The starting design was an antibody Fv modelled against an ArsR-family transcriptional regulator from Salisediminibacterium, possibly just one domain of it.

Target sequence: MKQTLSILNQKESRSLLANVRDQHAGLRNAADTAAVYKALGDPVRLEILGMLVERRCCKCELVDALDGAASTITHHLSILEKAGLIASSKDGKYTLFHLHADKEKVKQWLRGWM

Starting design: VH: QVQLVQSGAEVKKPGASVKVSCRASGYSFTKYEIHWVRQAPGQGLEWMGWSLALFGTTNYTQKFQGRVTLTTDTSINTAYMELSRLRPDDTAVYYCARRKGPSVSENWFGPWGQGTLVTVSS VL: QSVLTQPPSASGSPGQSVTISCTGTSNDFGDDYYVSWYQHHPGKAPKLMIYEDSKRASGVPDRFSGSKSGNTASLTVSGLQAEDEADYYCNSEISIGIWVFGGGTKLTVL

Structure prediction before any mutation:
């Protein structure tokens, strides 16, 4: 018995996408979700997140630990912050960065596909 | 225009629960914290907690631990605050508010919802 | 109990200046925490007046000013007007993910 494959027309295809969006919260807000994945798609930003899993850090600590210019680290922090992955707080005259995303989710992302 | 619209007033008996809604419009709902603040009659503003839909994170003041549940529904850009085991001293106007952003320079609330009166009486 | 202490009331005549204090219980309050100030008229939502200790929110008249020295933040309202009669609250994130409001100050314009 052959398996019947019905090709969706345009209306049916649009309905499938609408149903898929309803099923997955991340797809309802795909721009925000995509910004998170783009922010994770960089080795320096993954290393920043790894440090922030362990403790909050000032920019100077991140610059000292990572091989990069201070302006490059500032750029990476901006991308992570705009994606909603990190936040900042004050500790005296220092600005300290910390995770805004759930710590256990970040740990999972850092494991990769292993 | 960035806007938060809350559900209407509620009258509850002690021991019941209430669920107040806060519907957001005019911005990317999931990226921003929604905070809950209440004011009992004759009292000041009391911060309760916040939720962040993007990552499913919440936090509460310890006073409300075990009684407050903060949830979101991203299909309708709505945050919810549920308070259980209500007592008469939970009678208050409950506000939702958006935190401007996650940076230290954005650490303030606005806009606010219009407020929801919850009355708890026998 | 509030971590931020405000006087319960303050008053002044039209045209005068009034200062409302907000004192933290931690010795590091002045250095470690930015303070925001909110105006609250009965029946309305709170309105941001000052953020980052001293920056005025958009649309707030320059007769409102904020400062912080030592363990005390201050809101000063100069040139008092009748519409300034309201409750005023300081607010701060006192640890990561936890905010507190001061007890509030009822400002009366005489």
């Amino acid at each position: 018995m052959k398996q019947t494959l019905s090709i969706l027309n345009q209306k049916e295809s649009r309905s499938l996408l609408a149903n898929v969006r309803d099923q997955h919260a991340g797809l309802r807000n795909a721009a925000d979700t995509a910004a998170v994945y783009k922010a994770l798609g960089d080795p320096v930003r993954l290393e920043i997140l790894g440090m922030l899993v362990e403790r909050r850090c000032c920019k100077c600590e991140l610059v000292d630990a990572l091989d990069g210019a201070a302006s490059t680290i500032t750029h990476h922090l901006s991308i992570l912050e705009k994606a909603g992955l990190i936040a900042s707080s004050k500790d005296g005259k220092y600005t300290l960065f910390h995770l805004h995303a759930d710590k256990e989710k970040v740990k999972q992302w850092l494991r990769g596909w292993m | 225009q960035v806007q938060l619209v809350q559900s209407g007033a509620e009258v509850k008996k002690p021991g019941a629960s209430v669920k107040v809604s806060c519907r957001a419009s005019g911005y990317s709902f999931t990226k921003y914290e929604i905070h809950w603040v209440r004011q009992a009659p004759g009292q000041g503003l009391e911060w309760m907690g916040w939720s962040l839909a993007l990552f499913g994170t919440t936090n509460y003041t310890q006073k409300f631990q075990g009684r407050v549940t903060l949830t979101t529904d991203t299909s309708i850009n709505t945050a919810y605050m549920e308070l259980s085991r209500l007592r008469p001293d939970d009678t208050a106007v409950y506000y939702c508010a958006r935190r401007k952003g996650p940076s230290v320079s954005e650490n303030w609330f606005g806009p606010w919802g219009q407020g929801t009166l919850v009355t708890v009486s026998s | 109990q509030s971590v931020l202490t405000q006087p319960p009331s303050a008053s002044g005549s039209p045209g005068q200046s009034v200062t409302i204090s907000c004192t933290g219980t931690s010795n590091d309050f002045g250095d470690d925490y930015y303070v925001s100030w909110y105006q609250h008229h009965p029946g309305k939502a709170p309105k941001l007046m000052i953020y980052e200790d001293s920056k005025r929110a958009s649309g707030v008249p320059d007769r409102f000013s904020g400062s912080k020295s030592g363990n005390t933040a201050s809101l000063t309202v100069s040139g008092l007007q009748a519409e300034d009669e309201a409750d005023y609250y300081c607010n701060s994130e006192i640890s990561i993910g936890i905010w507190v409001f001061g007890g509030g100050t009822k400002l009366t314009v005489l």

The structures here were computed, so every effect on binding is a prediction rather than a measurement. Numbering runs sequentially along each chain, not by an antibody scheme.

Heavy-chain CDR-H1 lay against a target helix, with S28 and T30 hydrogen-bonding to the target's D32. In CDR-H2, F55 nestled among the target's V36, G84, L85, A101 and W109. CDR-H3 ran along the target strand from A87 to K90, while the light-chain loops reached the target's K90, G92 and H98.

## Candidate 1: heavy-chain 52, light-chain 97

The edits were L to Y at heavy-chain position 52 in CDR-H2 and G to P at light-chain position 97 in CDR-L3. The leucine had rested against target H100, and the glycine had no steady contact.

This candidate ranked higher and became the incumbent. The tyrosine kept the H100 contact, reached target G84 and hydrogen-bonded to its backbone, while the proline only grazed target R56. Light-chain E93 also gained a hydrogen bond to target S89. A ring tipped with a hydroxyl plausibly suits a spot with exposed backbone, though proline may also have helped by stiffening its loop.

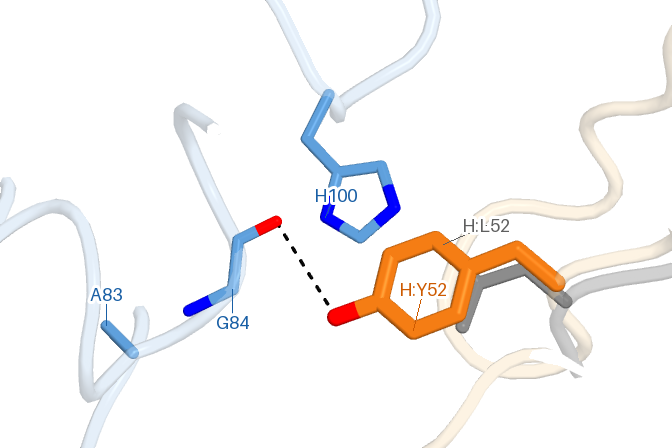
Heavy-chain L to Y at position 52 near target A83, G84 and H100, with the old side chain gray, the new one orange and target residues blue. These views use one predicted model apiece and draw its polar contacts as dashes; the description keeps to bonds found in a majority of the models.

## Candidate 2: heavy-chain 55 and 104

Next came F to Y at heavy-chain position 55 and V to P at heavy-chain position 104 in CDR-H3. The phenylalanine had occupied the hydrophobic patch of target V36, L85, A101 and W109. The valine had lain along target S88 to K90, its backbone hydrogen-bonded to S88.

Predicted binding was reduced, so the incumbent stayed. The tyrosine held the patch and bonded to the target's A83 backbone, but the proline lost the hydrogen bonding to S88. Proline has no backbone NH to donate, which makes it a likely contributor.

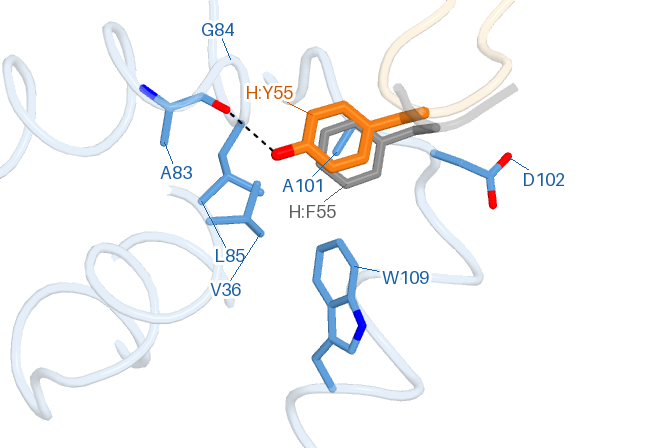
Heavy-chain F to Y at position 55 among target V36, A83, L85, A101 and W109.

## Candidate 3: heavy-chain 55 and 103

F to N at heavy-chain position 55, in that same patch, was paired with S to T at heavy-chain position 103, where the CDR-H3 serine had only brushed target E81 and S88.

The pair ranked far lower and was dropped. The model could not place this variant reliably, leaving no contacts to interpret. A small polar amide seems ill suited to a greasy patch, but the threonine cannot be cleared.

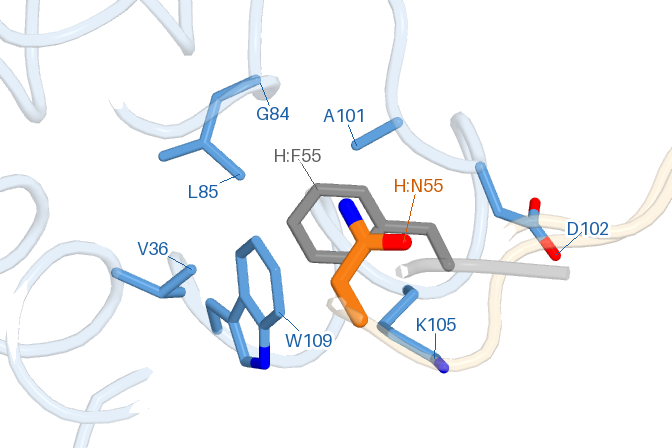
Heavy-chain F to N at position 55 with target V36, L85, A101, K105 and W109.

## Candidate 4: heavy-chain 55, light-chain 32

Here the edits were F to L at heavy-chain position 55 and D to Q at light-chain position 32 in CDR-L1. The phenylalanine had covered the patch, and the aspartate had leaned on target G92.

Predicted binding was stronger, and both edits were carried forward. Leucine preserved the patch contacts and the backbone hydrogen bond to target K105, so an aromatic ring appeared unnecessary. Neighbouring heavy-chain L54 gained contact with target D32 and V36. The glutamine paired its backbone with that of target G92, and removing a negative charge near target D91 may have helped too.

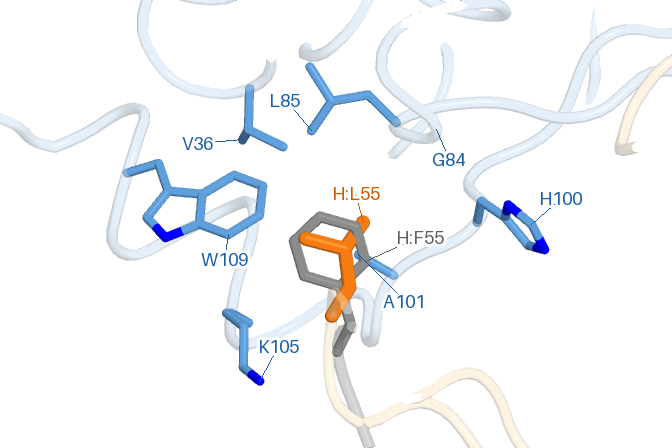
Heavy-chain F to L at position 55 against target V36, L85, A101, K105 and W109.

## Candidate 5: heavy-chain 103, light-chain 96

S to P at heavy-chain position 103 came with I to D at light-chain position 96 in CDR-L3. The serine had made only glancing contact. The isoleucine had touched target R56, S89, L96 and H98, with a backbone hydrogen bond to R56.

The combination was predicted to diminish binding greatly and was discarded. The proline met target E81 and K82, but the aspartate kept only H98, now with a hydrogen bond. Heavy-chain Y52 also lost its bond to target G84. Trading broad nonpolar contact for a short charged group was probably costly.

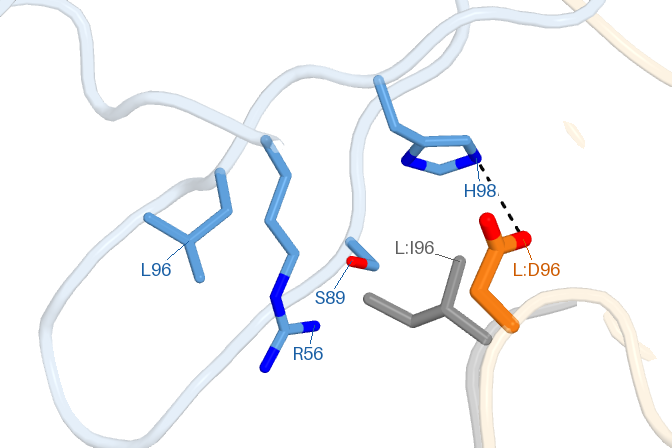
Light-chain I to D at position 96 beside target R56, S89, L96 and H98.

## Candidate 6: heavy-chain 52 and 104

This candidate carried Y to L at heavy-chain position 52 and V to A at heavy-chain position 104. The tyrosine had engaged target G84 and H100, and the valine had touched target S88, S89, K90 and T95.

It ranked lower, leaving the incumbent in place. Leucine touched only H100. Alanine retained the backbone bonding to S88 but no longer reached K90 or T95. Both smaller side chains gave up contact, so either could explain the decline.

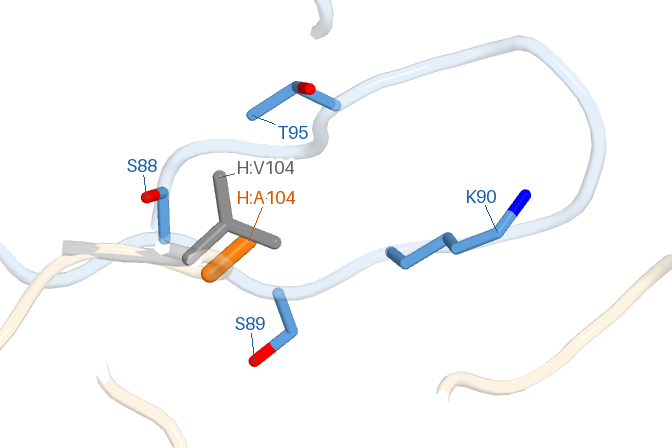
Heavy-chain V to A at position 104 along target S88, S89, K90 and T95.

## Candidate 7: heavy-chain 52 and 103

Y to H at heavy-chain position 52 replaced the residue bonded to target G84, and S to Y at heavy-chain position 103 replaced the serine skimming target E81 and S88.

Predicted binding was much weaker, and neither edit was kept. No dependable binding pose emerged. Histidine may be too short to reach the G84 backbone, or tyrosine too bulky for position 103, but both are conjecture.

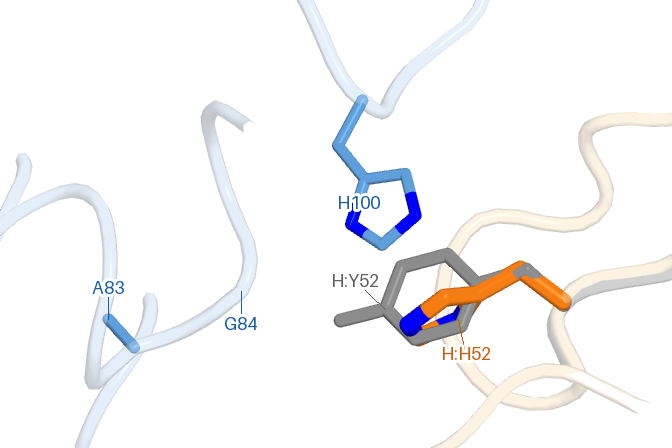
Heavy-chain Y to H at position 52, laid onto the incumbent's pose near target A83, G84 and H100.

## Candidate 8: heavy-chain 100, light-chain 98

The edits were K to Q at heavy-chain position 100 in CDR-H3 and I to T at light-chain position 98 in CDR-L3. Neither original residue touched the target consistently.

Together they were predicted to boost binding, giving a new incumbent. The replacements made no steady contact either, although light-chain Q32 gained a further hydrogen bond to the target's G92 backbone. The contacts do not really explain this result, which might reflect an indirect effect on loop shape or charge.

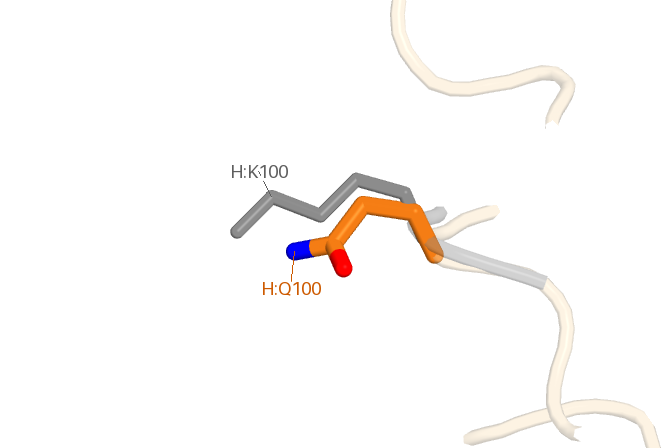
Heavy-chain K to Q at position 100, with no target residue close enough to draw.

## Candidate 9: heavy-chain 56, light-chain 34

G to F at heavy-chain position 56 in CDR-H2 accompanied Y to E at light-chain position 34 in CDR-L1. The glycine had grazed target K105, and the tyrosine had lain against target K90.

The candidate ranked lower and was set aside. The phenylalanine added no real contact, and the glutamate touched K90 without forming a salt bridge. Heavy-chain Y52 lost its bond to target G84 and L55 left target W109, suggesting that replacing the flexible glycine may have disturbed CDR-H2.

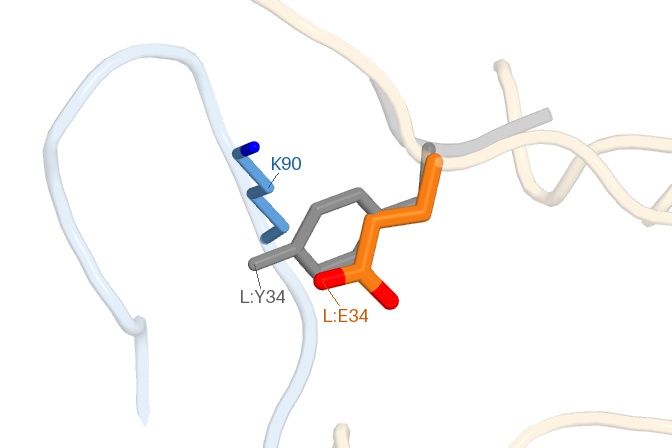
Light-chain Y to E at position 34 next to target K90.

## Candidate 10: heavy-chain 55, light-chain 33

L to Y at heavy-chain position 55 was combined with Y to F at light-chain position 33 in CDR-L1. The leucine had sat in the hydrophobic patch, while the tyrosine had scarcely met target K90.

Predicted binding was sharply reduced, and the incumbent stood. The variant could not be positioned with confidence. Tyrosine at 55 had fitted in candidate 2, so simple bulk is an incomplete explanation, though its hydroxyl may be unwelcome there.

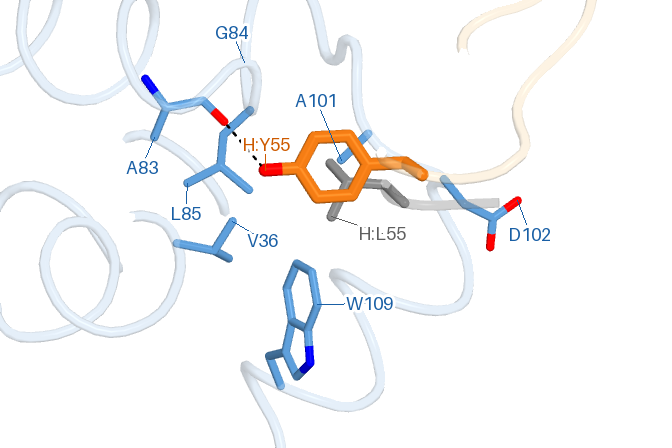
Heavy-chain L to Y at position 55 among target V36, A83, L85, A101 and W109.

## Candidate 11: heavy-chain 102 and 103

Adjacent CDR-H3 residues changed, P to F at heavy-chain position 102 and S to K at position 103. The proline had rested on target A87 and paired its backbone with target S88, while the serine had hardly touched E81 or S88.

This ranked far lower and was not retained. The phenylalanine added contact with target G84 and H100, and the lysine touched target E81. However, heavy-chain Y52 lost its G84 bond and V104 lost its backbone pairing with S88. The larger side chains may have crowded established contacts.

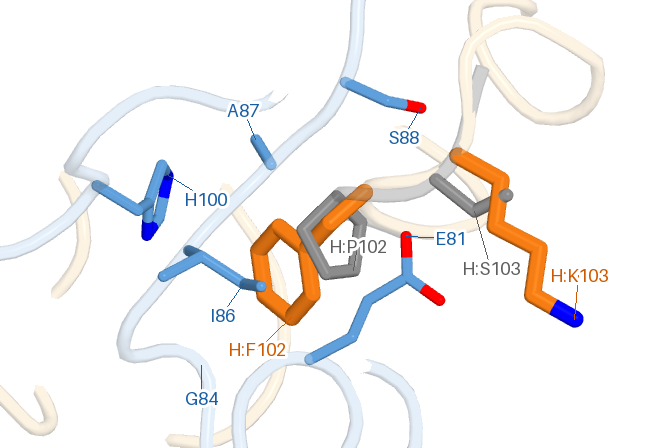
Heavy-chain P to F at position 102 and S to K at position 103 near target E81, G84, A87, S88 and H100.

## Candidate 12: heavy-chain 33 and 102

E to N at heavy-chain position 33 in CDR-H1 came with P to K at heavy-chain position 102. The glutamate had hydrogen-bonded to target H100, and the proline had sat against target A87 and S88.

The edits were predicted to diminish binding severely, so both were dropped. Modelling gave no trustworthy pose. The shorter, neutral asparagine may have failed to hold H100, or losing proline may have loosened CDR-H3.

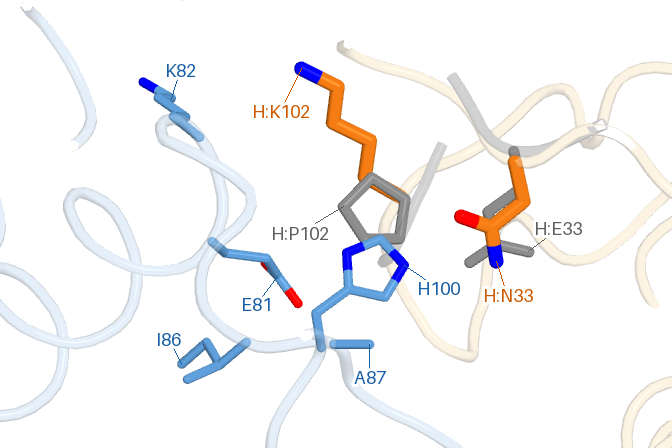
Heavy-chain P to K at position 102 and E to N at position 33, laid onto the incumbent's pose near target E81, K82, A87 and H100.

## Candidate 13: heavy-chain 104, light-chain 97

V to Q at heavy-chain position 104 was paired with P to K at light-chain position 97. The valine had followed target S88 to K90, and the proline had lightly touched target R56 and H98.

Predicted binding was far weaker, and the incumbent remained. Glutamine added hydrogen bonds to target T95 and the K90 backbone, and lysine bonded to the target's L99 backbone. Meanwhile, light-chain Q32 lost its bonds to target G92, and I96 its bond to target R56. The new polar contacts apparently did not compensate for the weakened light-chain hold.

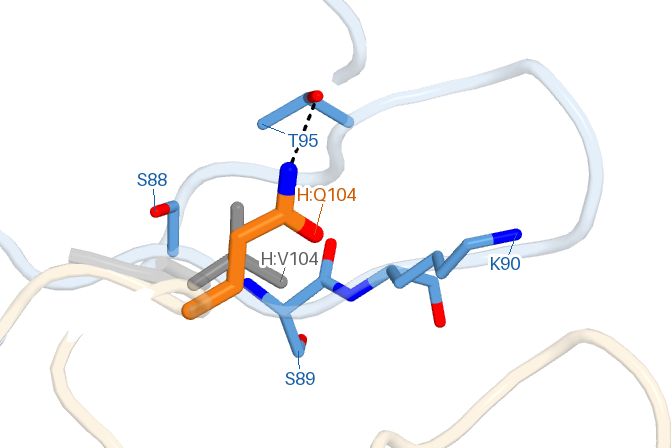
Heavy-chain V to Q at position 104 along target S88, S89, K90 and T95.

## Candidate 14: heavy-chain 103, light-chain 97

The edits were S to G at heavy-chain position 103 and P to R at light-chain position 97. The serine had sat loosely by target E81 and S88, and the proline by target R56 and H98.

The candidate ranked much lower and was discarded. Glycine stayed marginal, while arginine reached target H100 and bonded to its backbone. Heavy-chain W50 lost H100, and L55 lost target V36 and its bond to K105. The arginine may have intruded on the CDR-H2 site, and both edits probably made their loops floppier.

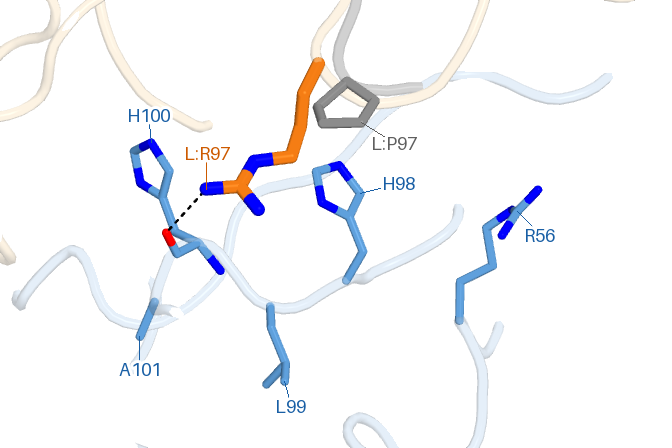
Light-chain P to R at position 97 near target R56, H98, L99, H100 and A101.

## Candidate 15: heavy-chain 55, light-chain 93

L to M at heavy-chain position 55 came with E to D at light-chain position 93 in CDR-L3. The leucine had spanned the patch from target V36 to W109, and the glutamate had hydrogen-bonded to target S89.

Predicted binding was greatly reduced, and neither edit was adopted. Methionine stayed in the patch but lost W109 and the K105 bond. Aspartate, presumably too short, missed S89, and heavy-chain V104 and light-chain Q32 lost their backbone pairings with the target. Keeping the chemical class evidently did not preserve the fit.

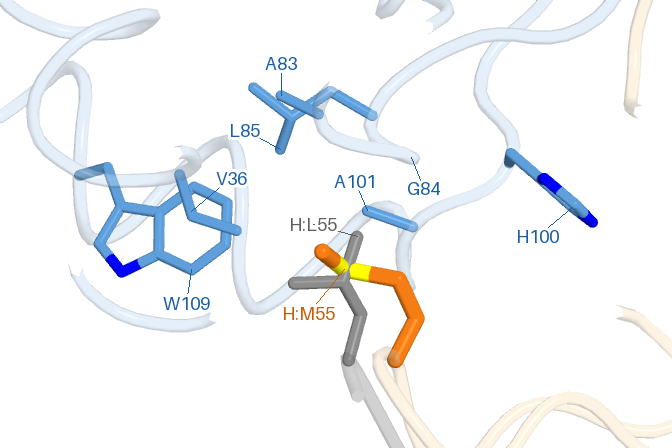
Heavy-chain L to M at position 55 among target V36, G84, L85, A101 and W109.

## The overall result and what the target favors

The best design was candidate 8, which ranked far higher than the start and had a moderately confident predicted interface. It carried heavy-chain Y52, L55 and Q100 with light-chain Q32, P97 and T98.

Final design: VH: QVQLVQSGAEVKKPGASVKVSCRASGYSFTKYEIHWVRQAPGQGLEWMGWSYALLGTTNYTQKFQGRVTLTTDTSINTAYMELSRLRPDDTAVYYCARRQGPSVSENWFGPWGQGTLVTVSS VL: QSVLTQPPSASGSPGQSVTISCTGTSNDFGDQYYVSWYQHHPGKAPKLMIYEDSKRASGVPDRFSGSKSGNTASLTVSGLQAEDEADYYCNSEISIPTWVFGGGTKLTVL

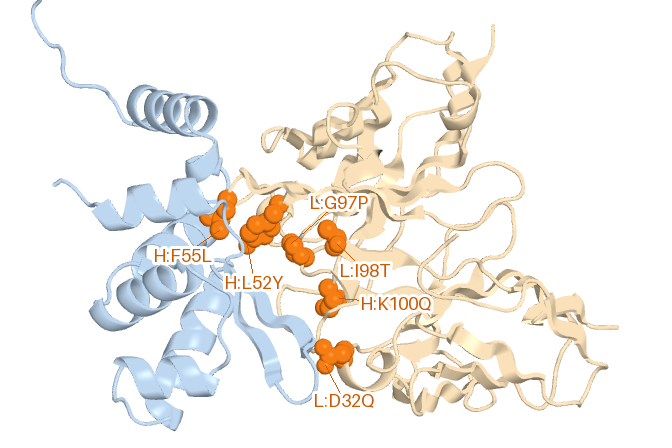
The whole final complex, with the target pale blue, the binder pale orange and side chains that differ from the start as orange spheres.

Because edits always came in pairs, the preferences for single positions are inferences. On the heavy-chain side, the predictions favored leucine at 55 for the target's V36, L85, A101 and W109 patch, with phenylalanine also workable. They favored tyrosine at 52 for the target's G84 backbone and H100, glutamate at 33 for H100, and small hydroxyl side chains at 28 and 30 for target D32. Along the target's A87 to K90 strand, compact P102 and V104 provided backbone pairing and close contact.

On the light-chain side, the predictions favored neutral glutamine at 32 beside target G92, tyrosine at 34 against K90, glutamate at 93 to reach S89, and isoleucine at 96 against R56 and H98.

The changes to avoid, on these predictions, were polar residues or methionine at heavy-chain 55, bulk at heavy-chain 56 or 102, proline at heavy-chain 104, and long basic side chains at light-chain 97. Every candidate that replaced heavy-chain S103 also ranked far lower, despite how little that serine touched. New contacts were seldom favored when established backbone hydrogen bonds were lost alongside them.